The target is a DUF6898 domain-containing protein from Rhodospirillaceae.

Target sequence: MTMSGEVLFEFRRVGALVKVTAFHVPSLTEISISGPASAGEAMLRTQALRRLEYVLAKKAAEKS

Starting minibinder: SKEKILKILLKLYELLTDEEKEIIKKSAKEIIEYILENDEIEYEDIADAFFNLFAFFKGISKEELADILGIDIDSVAKEFREAIIEFYELIQ

Computed backbone of the complex, before any changes:
């Protein structure tokens, strides 16, 4: 299933970790992940999106 | 247990390319240094960070990786702290 719509990202660094929050605007769904600060923003965005897709797919399955 | 987590980390590490291994080493070093210098750290965030990084290298979500490994990452977070320190000592 293709995830569509706007996603907003927020990055917060806490020492050696970065916490990323991704918010899916159409569904009002919000998730957070953590990653190593040294891994870079591309990794963090990718994993945040992967978690968001997982959560959205799970919500869609529960409504069926 | 800490021993099971350590074996999992070593197996995951051994499957990585040389470039991925260097990223794991750098991340582990910096996180361990932060842990040793600070009393207030969320063990769940440490475990989450490392599993996300390993999952990224495999092209999957952390949730998919946990399912493949048969673990609940949140439930082992305290044991993860001790395991990651020993893991780093073994791979440097």
């Amino acid at each position: 299933m293709t995830m569509s719509g706007e996603v907003l990202f927020e990055f917060r660094r806490v020492g050696a970790l970065v916490k990323v929050t991704a918010f899916h605007v159409p569904s009002l769904t919000e998730i957070s992940i953590s990653g190593p600060a040294s891994a870079g923003e591309a990794m963090l965005r990718t994993q945040a999106l992967r978690r968001l897709e997982y959560v959205l797919a799970k919500k869609a399955a529960e409504k069926s | 247990s800490k021993e099971k987590i350590l074996k999992i980390l070593l197996k995951l590490y051994e499957l990585l390319t040389d470039e991925e291994k260097e990223i794991i080493k750098k991340s582990a070093k910096e996180i361990i240094e932060y842990i040793l210098e600070n009393d207030e750290i969320e063990y769940e965030d440490i475990a989450d960070a490392f599993f996300n990084l390993f999952a990224f290298f495999k092209g999957i979500s952390k949730e998919e990786l946990a399912d493949i490994l048969g673990i609940d990452i949140d439930s082992v977070a305290k044991e993860f702290r001790e395991a990651i320190i020993e893991f780093y000592e073994l791979i440097q």

All structures and binding effects here are computed by a model rather than measured.

The first variant puts tyrosine in place of Asn52 and glutamate in place of Ile60 in the starting binder, our initial template. Asn52, on helix 3, hydrogen-bonds to the backbone of target Ser34 and rests against target Gln47, which also bonds to the loop backbone at Ile60. Computed binding goes down sharply. No reliable docking emerges, so neither mutation can be singled out.

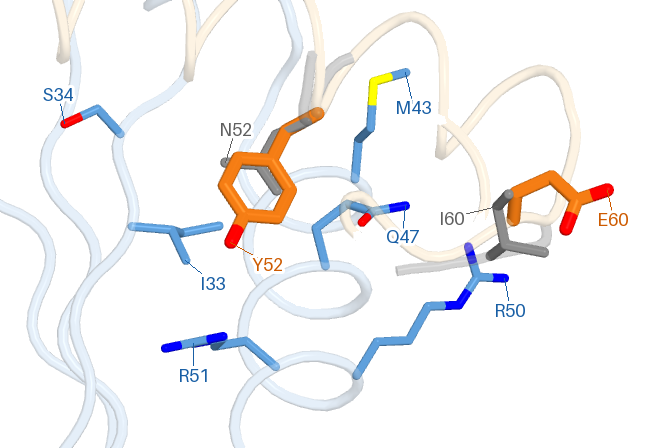
Tyrosine in place of Asn52 and glutamate in place of Ile60, with old side chains gray, new ones orange, and target residues, including Ser34 and Gln47, blue. Each close-up shows one of several predicted models, with close polar atoms joined by dashes; the text follows the consensus of the predictions, so the two can differ.

Next come alanine in place of Tyr34, which touches target Gly15 from helix 2, and tyrosine in place of Phe56, which lies on helix 3 against the target's helical Met43, Thr46 and Gln47. The pair is predicted to improve binding and becomes the template. Ala34 only grazes target Ala16, Tyr56 keeps the old ring's partners, and binder Asp45 loses its hydrogen bond to target Ser34. These contacts do not explain the gain.

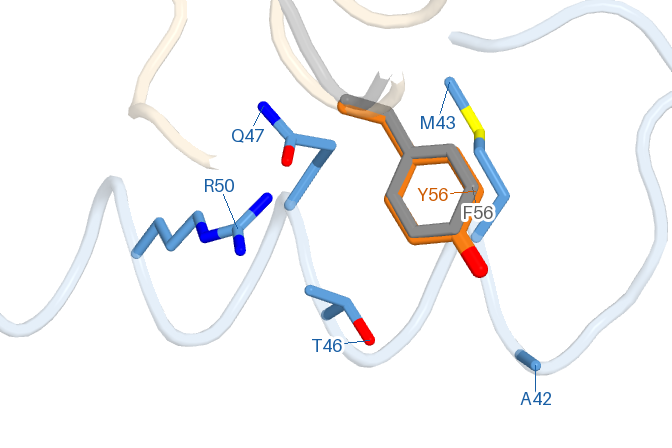
Tyrosine in place of Phe56, beside target Met43, Thr46 and Gln47.

Methionine in place of Ile31 and glutamine in place of Ala49 change two residues that meet at target Pro36. Ile31, on helix 2, also touches target Leu17, while Ala49, on helix 3, covers target Ser34 and Gly35. This is a far poorer predicted binder, with no dependable placement. Glutamine may be too long for a site so close to the target strand.

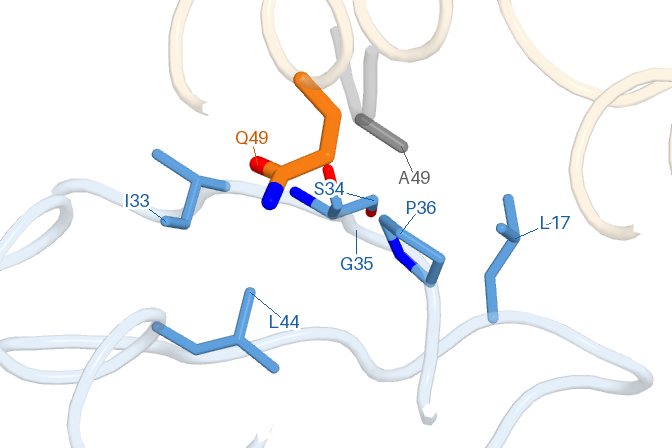
Glutamine in place of Ala49, with target Ser34, Gly35 and Pro36.

Another variant has tyrosine in place of Ile31, over target Leu17 and Pro36, and glutamine in place of Ala55, a helix 3 residue that just brushes target Gln47 and Arg50. It is greatly inferior by the score. The modelled complex is uncertain, although crowding is plausible because both side chains grow.

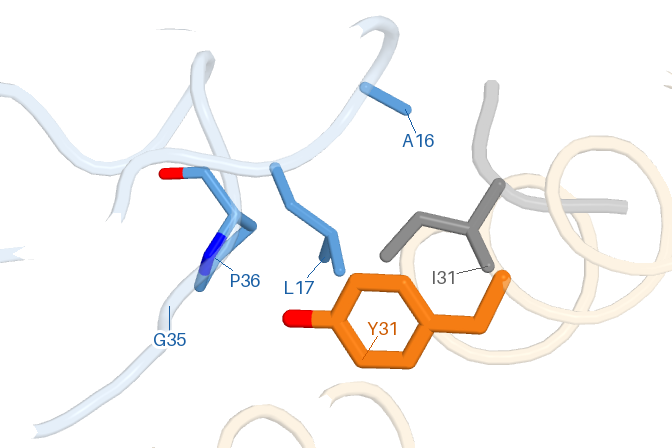
Tyrosine in place of Ile31, near target Leu17 and Pro36.

Leucine in place of Asn52, the partner of target Ser34 and Gln47, is paired with tyrosine in place of the lightly engaged Ala55. Together they are predicted to impair binding severely, and no clear binding mode remains. Leucine is about asparagine's size, but its side chain cannot hydrogen-bond to the strand, which may matter alongside the tyrosine's bulk.

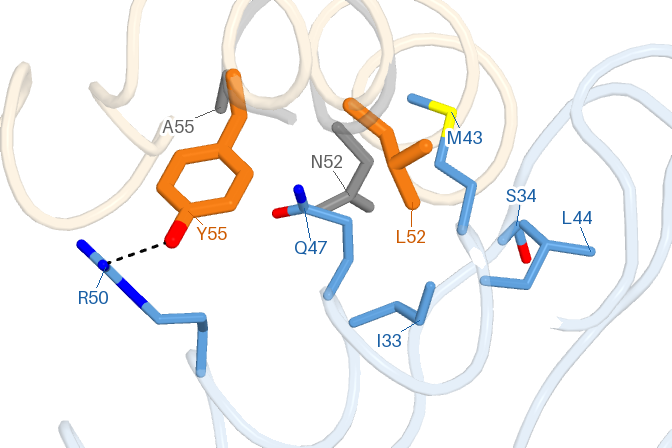
Leucine in place of Asn52 and tyrosine in place of Ala55, with target Ser34, Gln47 and Arg50.

Leucine in place of Ile31 reshapes the contact with target Leu17 and Pro36, while alanine in place of Tyr56 removes the ring from target Met43, Thr46 and Gln47. Computed binding goes down. Leu31 retains only Leu17. Ala56 touches Met43 and bonds to Gln47 through its backbone, and binder Phe57 also reaches Met43. Thinner packing at either site could account for the loss.

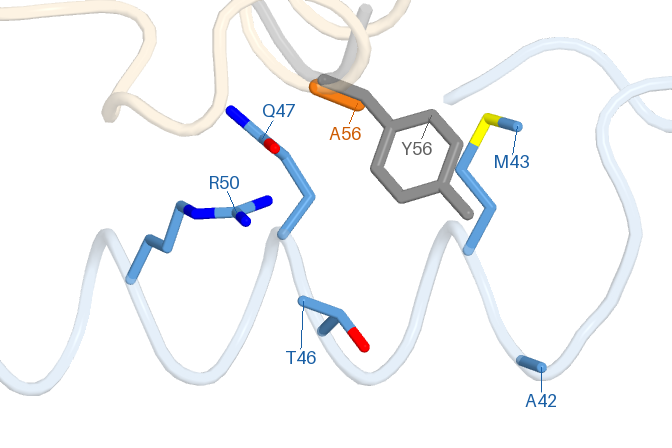
Alanine in place of Tyr56, opposite target Met43, Thr46 and Gln47.

The next mutations are methionine in place of Leu53 and tryptophan in place of Glu63. Leu53, on helix 3, nestles among target Pro36, Ala39 and Met43; Glu63, on helix 4, lies against target Tyr54 and forms a salt bridge with target Arg51. The result is a much poorer predicted binder that the model cannot place reliably. Losing the charge pair is one plausible cause.

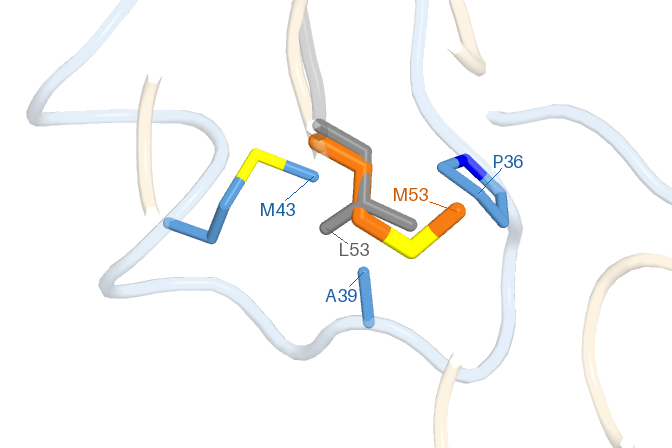
Methionine in place of Leu53, among target Pro36, Ala39 and Met43.

Threonine in place of Ala49, against the target's Ser34 to Pro36 stretch, comes with asparagine in place of Gly59, a loop residue whose backbone bonds to target Arg50. By the score, this variant is inferior. Thr49 adds target Leu17 and Asn59 bonds to Arg50, but helix 2 loses contacts with target Pro36 and Ser38. The branched threonine may be nudging that helix away.

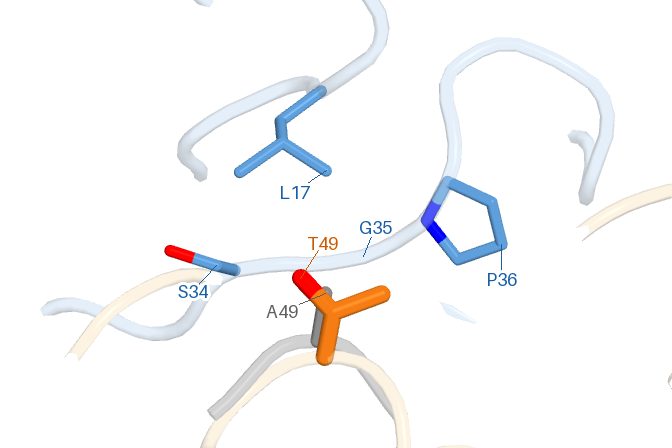
Threonine in place of Ala49, with target Leu17, Ser34, Gly35 and Pro36.

On helix 2, we then have asparagine in place of Ser27 and leucine in place of Ile31. Both old residues touch target Pro36, and the serine hydrogen-bonds to target Ser38. The mutations are predicted to impair binding. Both new residues keep their predecessors' partners, and Leu31 adds target Ala16, but binder Lys26, Leu53 and Gly59 lose contacts. A small shift across the interface may be responsible.

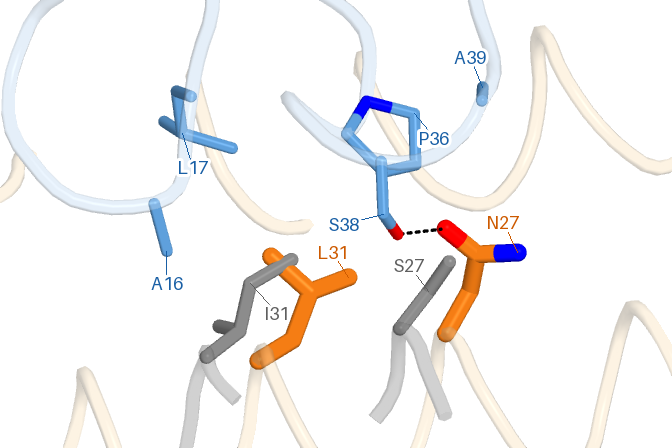
Asparagine in place of Ser27 and leucine in place of Ile31, near target Leu17, Pro36 and Ser38.

Tryptophan in place of Ala55 and tyrosine in place of Glu63 bring rings to a position skimming target Gln47 and Arg50 and to one paired with target Arg51. Computed binding goes down steeply, leaving no trustworthy complex. Tyrosine cannot supply the salt bridge, and tryptophan may not fit.

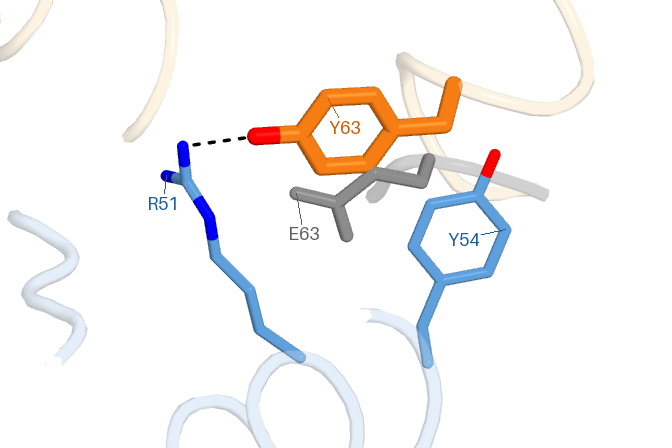
Tyrosine in place of Glu63, beside target Arg51 and Tyr54.

With tyrosine in place of Ala49 and valine in place of Ala55, the alanine over target Gly35 and the one near target Gln47 both grow. This variant is far inferior by the score, and its docking is unresolved. Glycine lets a neighboring helix approach closely, so there is probably little room for a ring.

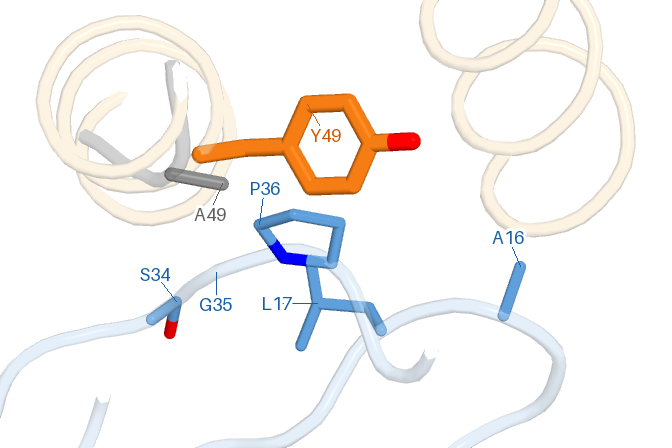
Tyrosine in place of Ala49, facing target Ser34, Gly35 and Pro36.

Leucine in place of Asp39, a loop residue without a persistent target contact, accompanies valine in place of Leu53, which touches target Pro36, Ala39 and Met43. Computed binding is essentially unchanged, and the template stays. Val53 still reaches Pro36 and Met43. Binder Glu30 gains contacts with target Pro36 and Ser38, perhaps offsetting losses at binder Ser27 and Ile31.

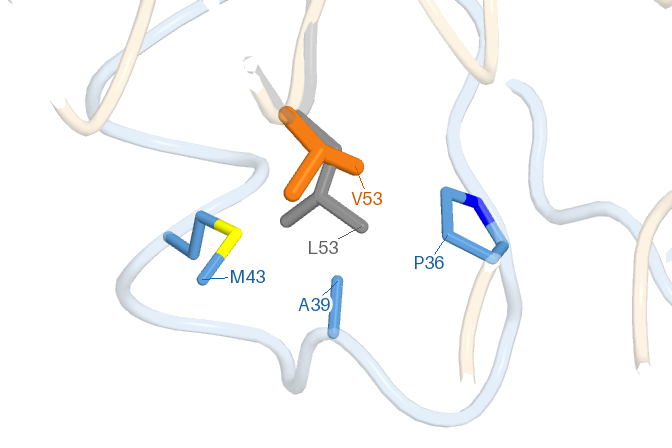
Valine in place of Leu53, with target Pro36, Ala39 and Met43.

Histidine in place of Glu30 and serine in place of Asn52 alter hydrogen-bonding partners of target Ser38 and Ser34, respectively. The pair is predicted to impair binding greatly. His30 now lies against target Ala16, and Ser52 hardly reaches target Ser34, Met43 or Gln47. Both hydrogen bonds are gone, which likely explains the drop, though their shares cannot be separated.

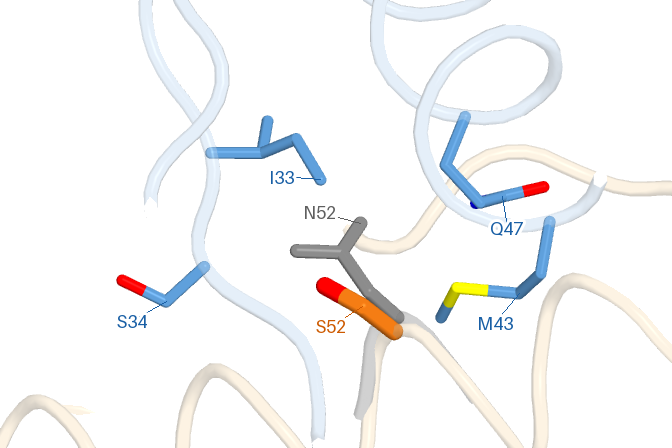
Serine in place of Asn52, near target Ser34, Met43 and Gln47.

On helix 4, aspartate in place of Glu63 shortens the acid against target Arg51 and Tyr54, and glutamate in place of Asp67 lengthens one that only grazes Tyr54. This is a better predicted binder, and it becomes the template. Asp63 keeps the salt bridge and packing, Glu67 lies against Tyr54 and hydrogen-bonds to it, and binder Glu64 joins in on the ring. The backbone bond to target Arg50 passes from binder Gly59 to Tyr56. Fuller engagement of Tyr54 is the likely benefit of the pair.

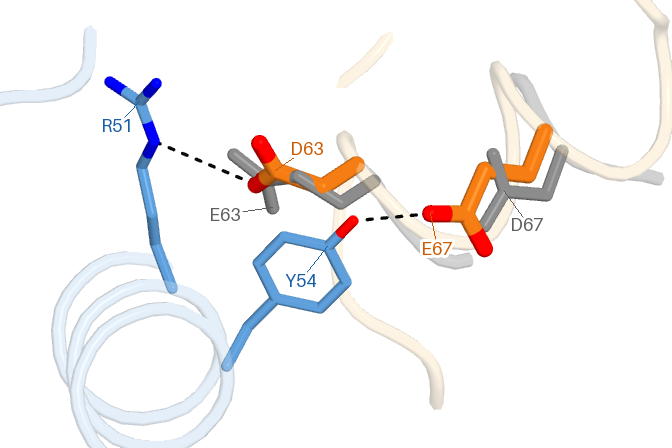
Aspartate in place of Glu63 and glutamate in place of Asp67, with target Arg51 and Tyr54.

Helix 3 then receives valine in place of Ile46, which brushes target Leu17, and proline in place of Leu53, which sits on target Pro36 and Met43. Computed binding goes down. The new residues keep those partners, but contacts shift at binder Ser27, Glu30, Ile31 and Ala49. Proline lacks the backbone amide hydrogen that a helix uses and may distort this one.

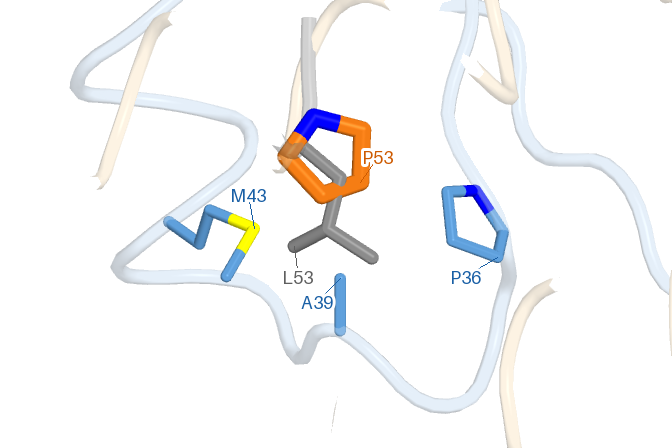
Proline in place of Leu53, beside target Pro36, Ala39 and Met43.

Proline in place of Ser61, a loop residue against target Arg50, is combined with aspartate in place of Glu67, the partner of target Tyr54. The variant is inferior by the score. Pro61 touches both Arg50 and Tyr54, while Asp67 keeps the hydrogen bond but loses the packing, and some distant contacts also lapse. Either the shorter acid or a stiffer loop could be responsible.

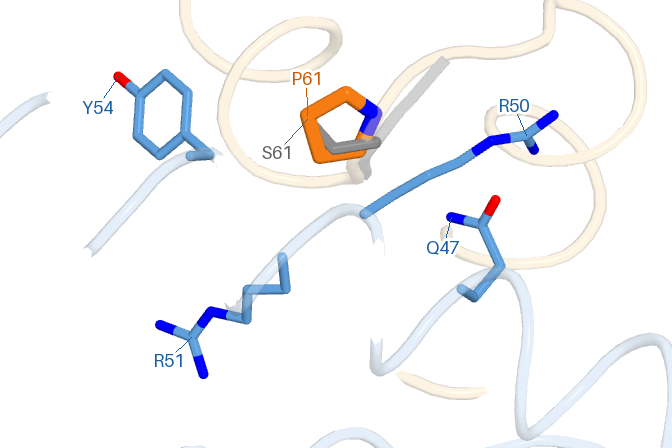
Proline in place of Ser61, near target Arg50 and Tyr54.

Lysine in place of Glu19, which has no lasting target contact from helix 2, comes with leucine in place of Ile60, whose backbone bonds to target Gln47. Predicted binding holds about level, and the template is kept. Lys19 stays unengaged and Leu60 preserves the bond, presumably because a similar side chain leaves the backbone undisturbed.

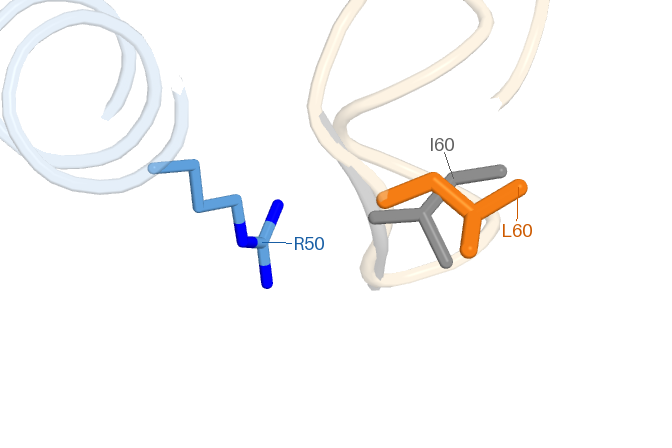
Leucine in place of Ile60, beside target Arg50.

The best design carries alanine in place of Tyr34, tyrosine in place of Phe56, aspartate in place of Glu63 and glutamate in place of Asp67. It is a far better predicted binder than the start, with a confidently modelled interface.

Final sequence: SKEKILKILLKLYELLTDEEKEIIKKSAKEIIEAILENDEIEYEDIADAFFNLFAYFKGISKDELAEILGIDIDSVAKEFREAIIEFYELIQ

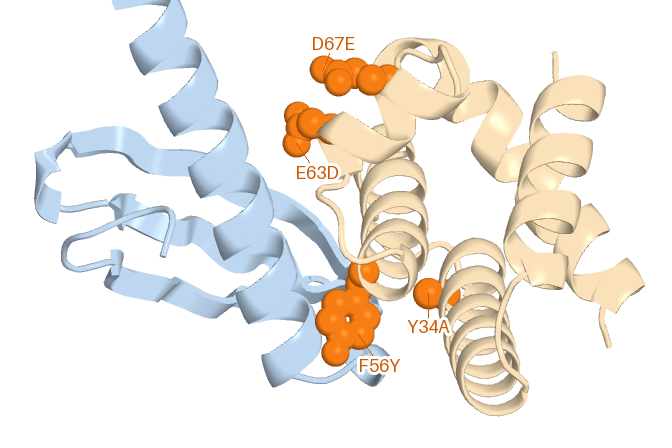
The whole final complex, with the target pale blue, the binder pale orange and side chains that differ from the start as orange spheres.

Along the target's strand from Ser34 to Pro36, the predictions favor a close fit: a small alanine at binder position 49, with Asp48 and Asn52 hydrogen-bonding to the target backbone. Nearby, the best design keeps Ile31 on target Leu17 and Pro36, Ser27 and Glu30 bonded to target Ser38, and Asp45 paired with target Lys19. Against the target helix, they favor an aliphatic side chain at binder position 53, an aromatic ring at 56, an acid at 63 for target Arg51, and glutamate at 67 to reach target Tyr54.

They disfavor enlarging binder Ala49 or Ala55, replacing Ile31 or Asn52, removing the ring at 56, and putting a ring at 63 or proline at 53. Because the mutations always come in pairs, these preferences are inferred from combinations, and none is isolated to a single residue.